# A nanobody against a DUF1659 protein, one edit at a time

The starting design is a 119-residue nanobody that sits across a helix and a neighbouring strand of its target, a DUF1659 domain-containing protein from Lactobacillales. Every structure and binding effect described here is computed, with nothing measured.

Target: MDEAKKLHAETSERKVKYDVALDDGKTKTYTLSKINVNLSYEDMDFLVRKIAKLQDVGEVTAIYEVQMNMIH

Starting nanobody: QLQLVESGGGLVQPGGSLRLSCEASGFTSDKYFMYWYRQAPGKQRELVAFIDSDGSIEYADSVKGRFTISRDNAKNTVYLQMNSLRPEDTAIYYCAKILPGYEIAKLYWGKGTPVTVSS

Folding the sequences together gives this model.
């Protein structure tokens, strides 16, 4: 018995990007890749700021969640 | 080649203790951080404990005073000592490692080790 197919979206990829302020007033963007972790925004903020500190880069000024959703 | 293997989970009564281990292999960077997080069925993953290569340590408020993260760099192993366990600590516990790169930080994680706290 065939039913009418209904499309849905599933997240196929999830990345976090973060901007860091440079000394010259420009912004550099970094990527946290290969994340398969569904953490809260508070935990992501914590991790990103710790990553930036360990990278010895400037102050984090923005954090972005980037998702690719597959429609099928 | 790069691998994280968690162990030490099991069934324990409330008030009991467990020690989790996370053995890392194939990693060569001297800058990194490792952390434990857990996921109970139907819940979002929760960061539990964090340690970086500089020795900085952080805990979630829900486990402060009960859990202790530590490491043995000679064995490439991070531990989570869990004391005074409660039923709400029941979850699959995952070890993760982040290597900060020049423009891309890479996250690695293990398969998890289940912990059940029940009378």
């Amino acid at each position: 018995m065939d039913e009418a197919k209904k499309l849905h979206a599933e997240t196929s990829e999830r990345k976090v990007k973060y901007d860091v302020a440079l000394d010259d007033g420009k912004t550099k963007t970094y990527t946290l890749s290969k994340i398969n972790v569904n953490l809260s925004y508070e935990d992501m903020d914590f991790l990103v700021r710790k990553i930036a500190k360990l990278q010895d880069v400037g102050e984090v000024t923005a954090i972005y969640e980037v998702q690719m959703n597959m429609i099928h | 080649q790069l691998q994280l293997v968690e162990s030490g989970g099991g069934l324990v009564q409330p008030g009991g203790s467990l020690r989790l281990s996370c053995e890392a292999s194939g990693f060569t960077s001297d800058k990194y951080f490792m952390y434990w997080y857990r996921q109970a069925p139907g819940k979002q993953r929760e960061l539990v404990a964090f340690i970086d290569s500089d020795g900085s340590i952080e805990y979630a408020d829900s486990v402060k005073g009960r859990f202790t993260i530590s490491r043995d760099n000679a064995k490439n192993t991070v531990y989570l000592q869990m004391n005074s366990l409660r039923p709400e600590d029941t979850a699959i516990y995952y070890c993760a490692k982040i290597l900060p790169g020049y423009e891309i930080a890479k996250l690695y994680w293990g398969k998890g080790t289940p912990v059940t706290v029940s009378s």

Numbering runs sequentially along each chain, without an antibody scheme. The binder's F33, Y35, F50 and I98 cover a helical face made of target F46, L47, K50, I51 and L54, while binder E58 forms a salt bridge with target K50. In the binder's CDR3 loop, E103 and A105 pair backbone to backbone with the target strand at T31 and S33.

Each mutant makes one edit to the running best, which begins as this design.

## CDR3 between helix and strand

Binder P100 rests against target L54 and Q55. What does P100→F do?

Result: Predicted affinity is about the same. Phenylalanine also reaches target I51, but binder G101 loses its backbone hydrogen bond to target Q55, so gains and losses may cancel. Proline stays.

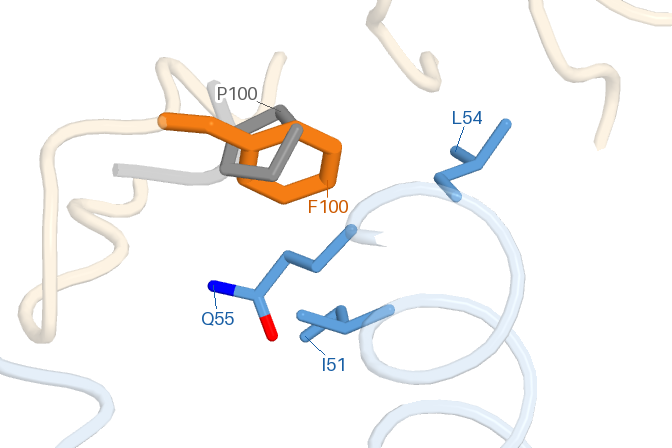
P100→F beside target I51, L54 and Q55, with the old side chain gray, the new one orange and target residues blue. Here and below, any dashes link polar atoms that lie close in one sampled model; the text follows the consensus of the predictions, so the two can differ.

Binder I104 only grazes target T31 and S33. Does its isomer, through I104→L, make a difference?

Result: The model sees little change, and isoleucine remains. Leucine settles against target T31, apparently too small a contact to matter.

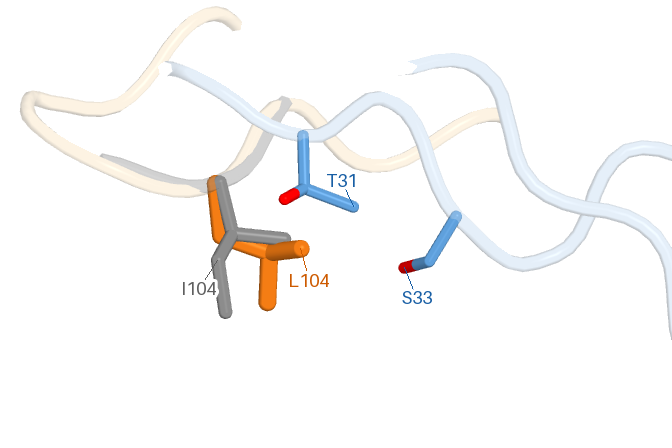
I104→L next to target T31 and S33.

What about P100→V, which puts a small branched side chain where proline meets target L54 and Q55?

Result: Predicted affinity rises, and this mutant becomes the running best. Valine keeps both contacts and adds target I51, while binder D52 and I98 pick up target L54 and L32, respectively. It probably fills this hydrophobic spot without the disturbance that came with the bulkier phenylalanine.

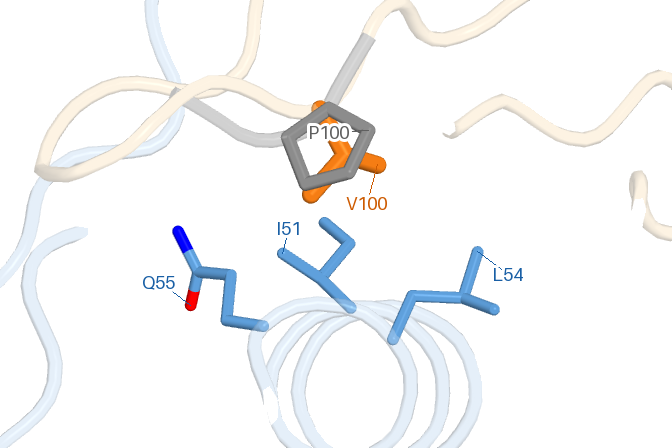
P100→V with target I51, L54 and Q55.

## Around target K34 and L54

Binder Y108 lies against target K34. How does an acidic side chain, Y108→E, fare there?

Result: Predicted affinity holds level, so tyrosine is kept. Glutamate forms a salt bridge with the lysine, which seems an even trade for the ring's packing.

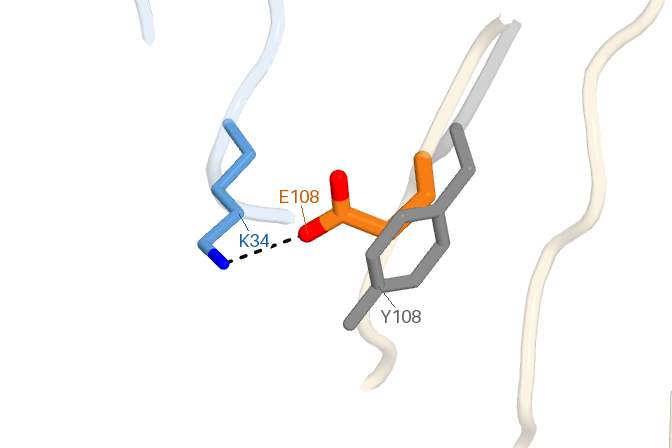
Y108→E beside target K34.

In CDR2, binder D54 makes only glancing contact with target L54. What happens with D54→W?

Result: The mutant is about as likely to bind, by the model, and is set aside. Despite its size, tryptophan hardly reaches the leucine either, and binder D52 loses its contact there.

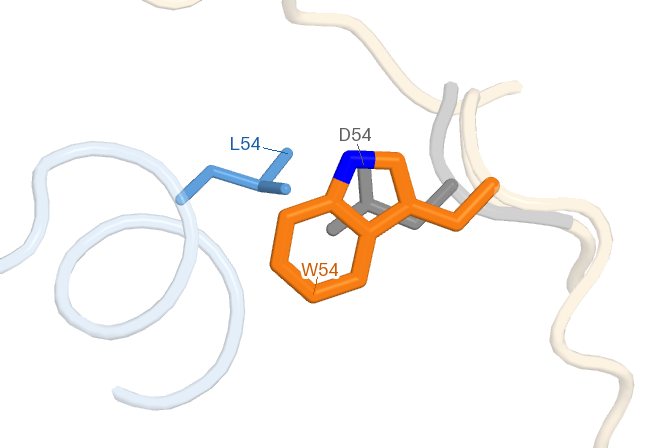
D54→W near target L54.

Binder K106 leans on another lysine, target K34. Does removing its charge with K106→I matter?

Result: No real shift in affinity is expected, and the running best stands. Isoleucine touches target K34 as the lysine did, suggesting that the two positive charges cost little.

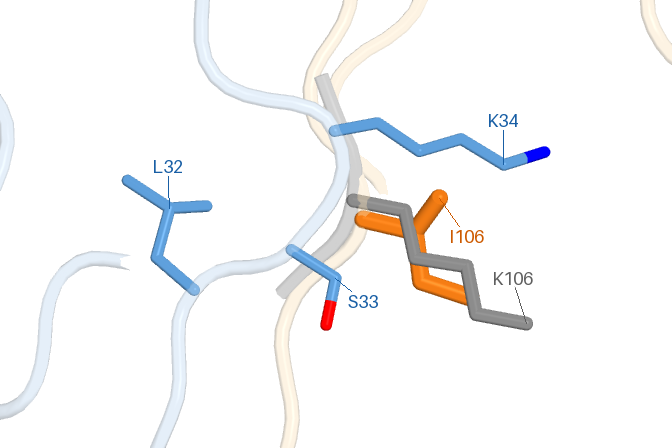
K106→I alongside target L32, S33 and K34.

And if K106→E reverses the charge next to target K34?

Result: This edit is expected to enhance affinity and is carried forward. Glutamate still lies against target K34, while binder D52 slips off target L54. An acid is a natural partner for lysine, but no salt bridge appears in this structure, so the contacts leave the gain unexplained.

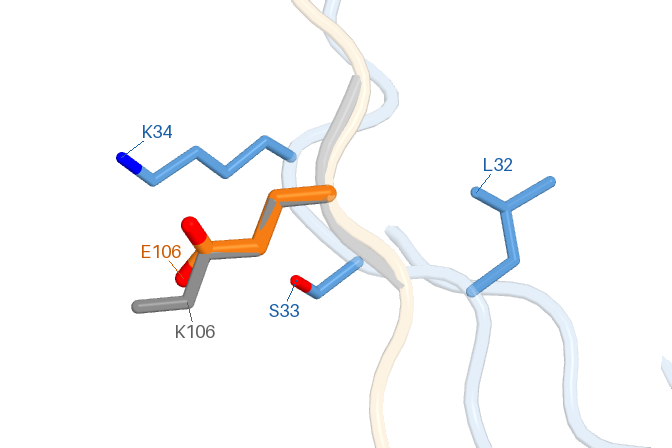
K106→E alongside target L32, S33 and K34.

Binder V100 touches target I51, L54 and Q55. With binder E106 in place, what does the reversal V100→P do?

Result: Predicted affinity falls, and valine stays. Proline holds only target Q55, and binder K31 loses a hydrogen bond to the backbone of target L54. Binder E106 does gain a salt bridge with target K34, but the losses on the helix likely outweigh it.

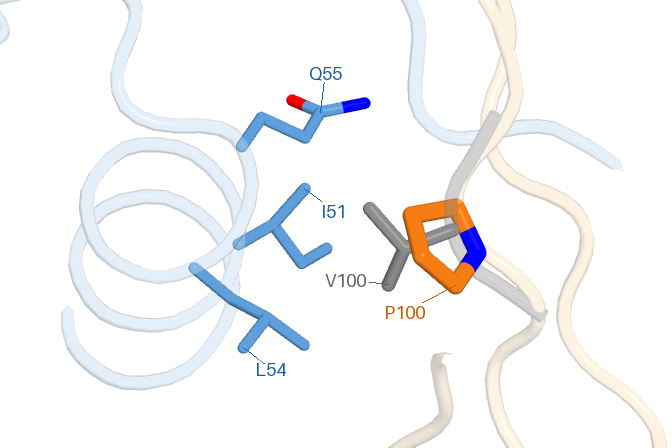
V100→P with target I51, L54 and Q55.

## Along the target strand

Binder E106 sits against target K34. What follows from making it hydrophobic with E106→L?

Result: By the model, this mutant is less likely to bind, so glutamate remains. Leucine still touches the lysine, but binder E103 and A105 each lose a hydrogen bond to the target strand. The side chain at 106 may influence how the neighbouring backbone lines up.

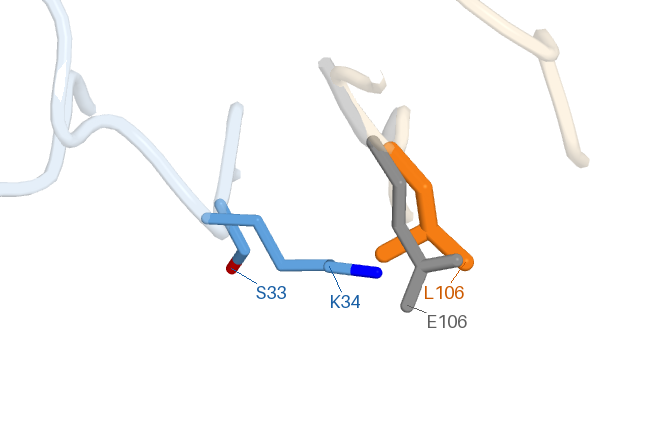
E106→L next to target S33 and K34.

Binder A105 pairs its backbone with target T31 and S33 and nestles against target L32 and I51. What is the effect of two more methyl groups, A105→V?

Result: The edit is expected to reduce affinity and is dropped. Valine keeps both hydrophobic contacts but loses the backbone hydrogen bonds, and binder I98 comes away from target L32 and L47. The branched side chain probably wedges the loop off the strand.

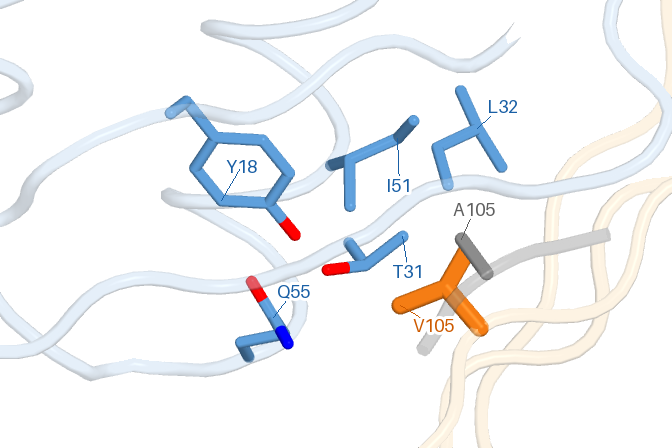
A105→V among target Y18, T31, L32, I51 and Q55.

What if the same alanine, bonded to target T31 and S33, takes a hydroxyl through A105→S?

Result: Predicted affinity rises, giving a new running best. Serine preserves the backbone bonds and the contact with target I51, though not with L32. Binder E106 gains a salt bridge to target K34, and binder D52 returns to target L54. Serine seems small enough to leave the pairing intact, although its own contacts do not show why it outranks alanine.

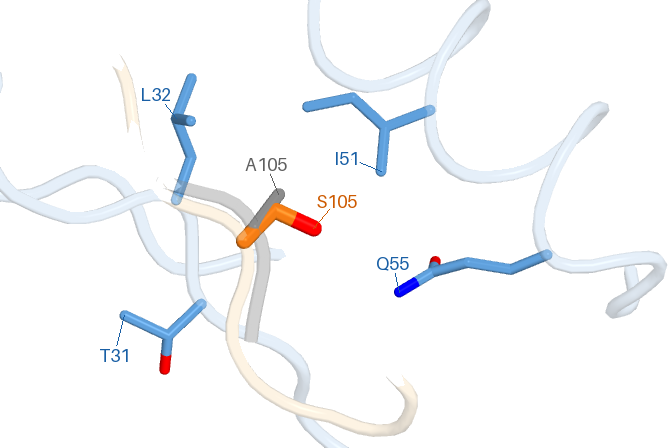
A105→S among target T31, L32, I51 and Q55.

Binder Y108 now both touches target K34 and hydrogen-bonds to it. How does the design respond to Y108→G?

Result: Predicted affinity falls, and tyrosine is retained. Glycine makes no lasting contact, and binder framework residues R45 and W109 lose touch with target V37 and I35, respectively. Since glutamate was tolerated, the position appears to need a side chain that engages the lysine. Glycine's flexibility may add to the cost.

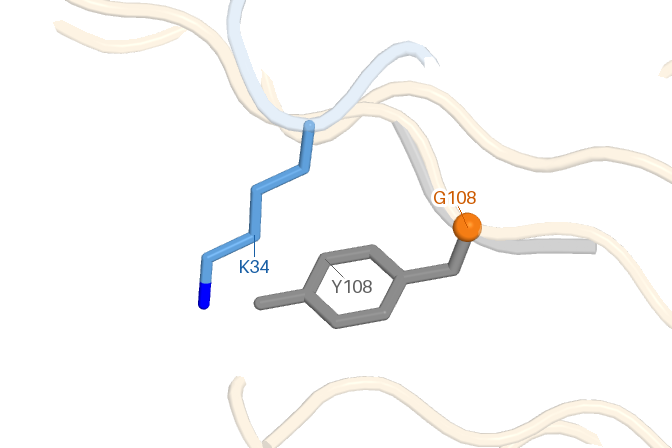
Y108→G beside target K34.

Binder I104 still only brushes target T31 and S33. What does I104→L do with serine next door?

Result: Once again, predicted affinity hardly moves, and isoleucine stays. Leucine meets target T31 as before, so the two shapes look interchangeable here.

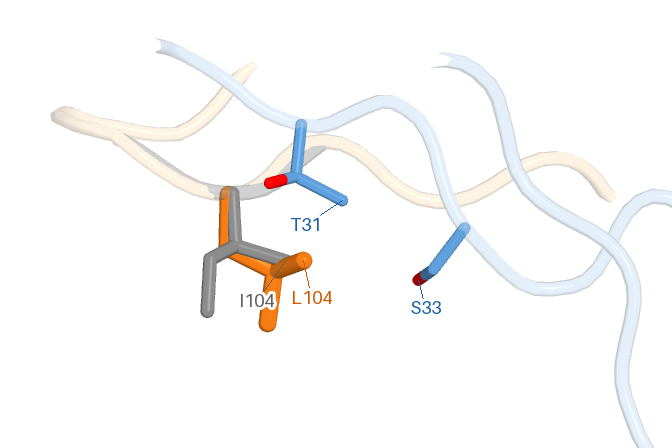
I104→L in the S105 design, with target T31 and S33.

## CDR1 and CDR2 on the helix

In CDR1, binder F33 lies across target L47, K50 and I51. What comes of trading its ring for a branched chain, F33→I?

Result: The mutant is more likely to bind, by the model, and takes over as the running best. Isoleucine keeps target K50 and I51 and exchanges target L47 for L54, which binder D54 now also contacts. The smaller hydrophobic side chain may let these loops sit closer to that end of the helix.

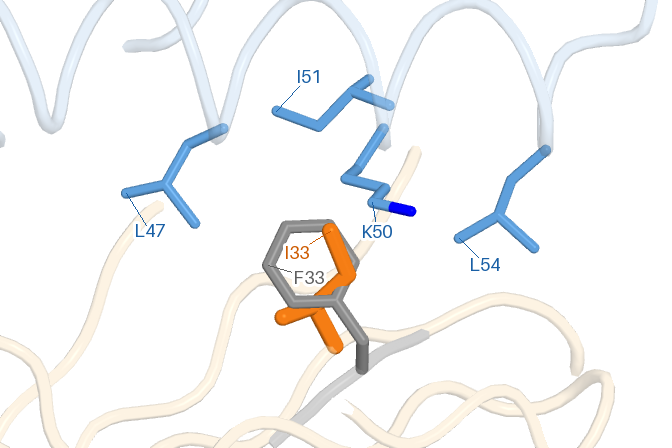
F33→I against target L47, K50, I51 and L54.

Binder K31 donates a hydrogen bond to the backbone of target L54. Does K31→R change anything?

Result: Expected affinity is essentially unchanged, and lysine is kept. Arginine makes the same bond, so either long, basic donor seems to serve.

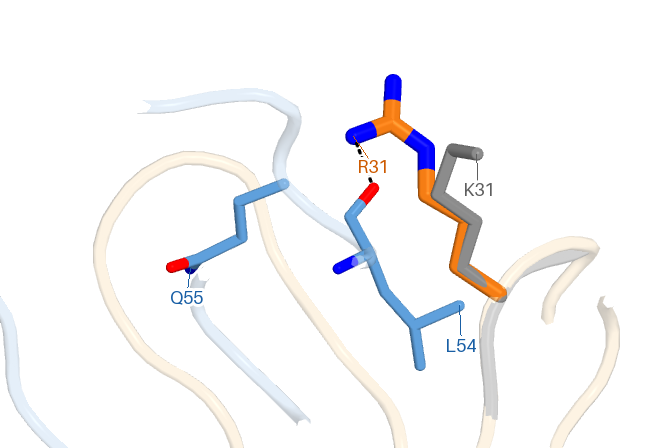
K31→R near target L54 and Q55.

Now that binder D54 rests on target L54, how does D54→L compare?

Result: The two rank about equally in predicted affinity, and aspartate stays. Leucine makes the same contact and adds no other. Together with the tryptophan mutant, this suggests that hydrophobic bulk earns little here.

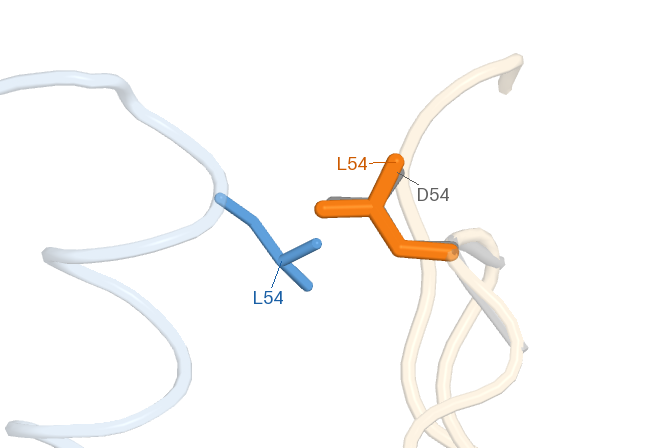
D54→L next to target L54.

## Charge beside target K34

Binder E106 lies against target K34 and forms a salt bridge with it. What does a positive charge, E106→R, do?

Result: Predicted affinity stays about level, and glutamate remains. Arginine replaces the salt bridge with two like charges close together. Binder Y108 also loses its hydrogen bond to target K34, and binder S105 its contact with target I51. The contacts do not explain this tolerance, which cautions against crediting glutamate's earlier gain to charge alone.

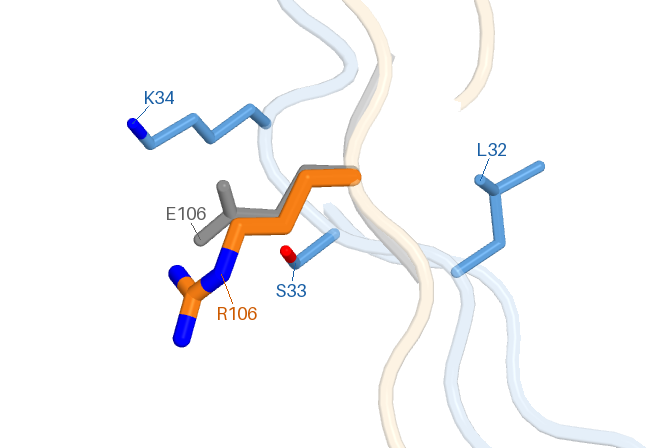
E106→R alongside target L32, S33 and K34.

## The whole interface

The best design of the series carries F33→I/P100→V/A105→S/K106→E. By the model, it is far more likely to bind than the start, and its interface is predicted with confidence.

Final nanobody: QLQLVESGGGLVQPGGSLRLSCEASGFTSDKYIMYWYRQAPGKQRELVAFIDSDGSIEYADSVKGRFTISRDNAKNTVYLQMNSLRPEDTAIYYCAKILVGYEISELYWGKGTPVTVSS

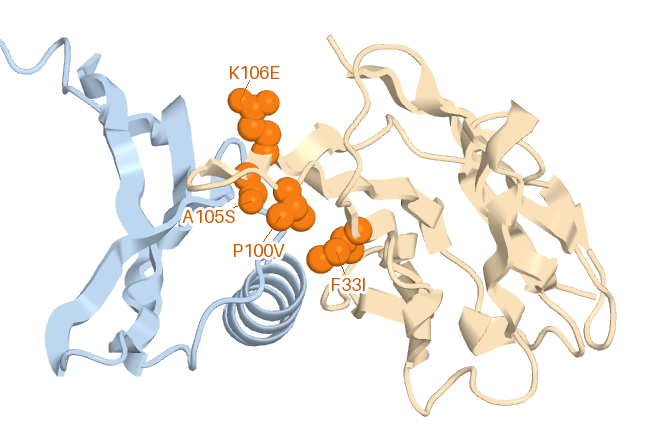
The final complex, with the target pale blue, the binder pale orange and the side chains that differ from the start as orange spheres.

On the helix, the predictions favor compact hydrophobic side chains against target I51 and L54: isoleucine at binder position 33 and valine at 100. Phenylalanine does less well at both, as does proline at 100. Binder Y35, L47, F50, E58 and I98 cover more of this face, though no mutant tests them.

Along the strand, they favor backbone pairing of binder residues 103, 105 and 107 with target T31 and S33. Position 105 should be small, with serine the best tried, and the bulk of valine is best avoided.

Beside target K34, they favor a side chain at binder 108 that reaches the lysine, such as tyrosine or glutamate, over glycine. At binder 106, glutamate outranks lysine and leucine, but arginine roughly matches it, so a negative charge is not a strict requirement. Binder positions 31, 54 and 104 accept the substitutions tried with little change in predicted affinity.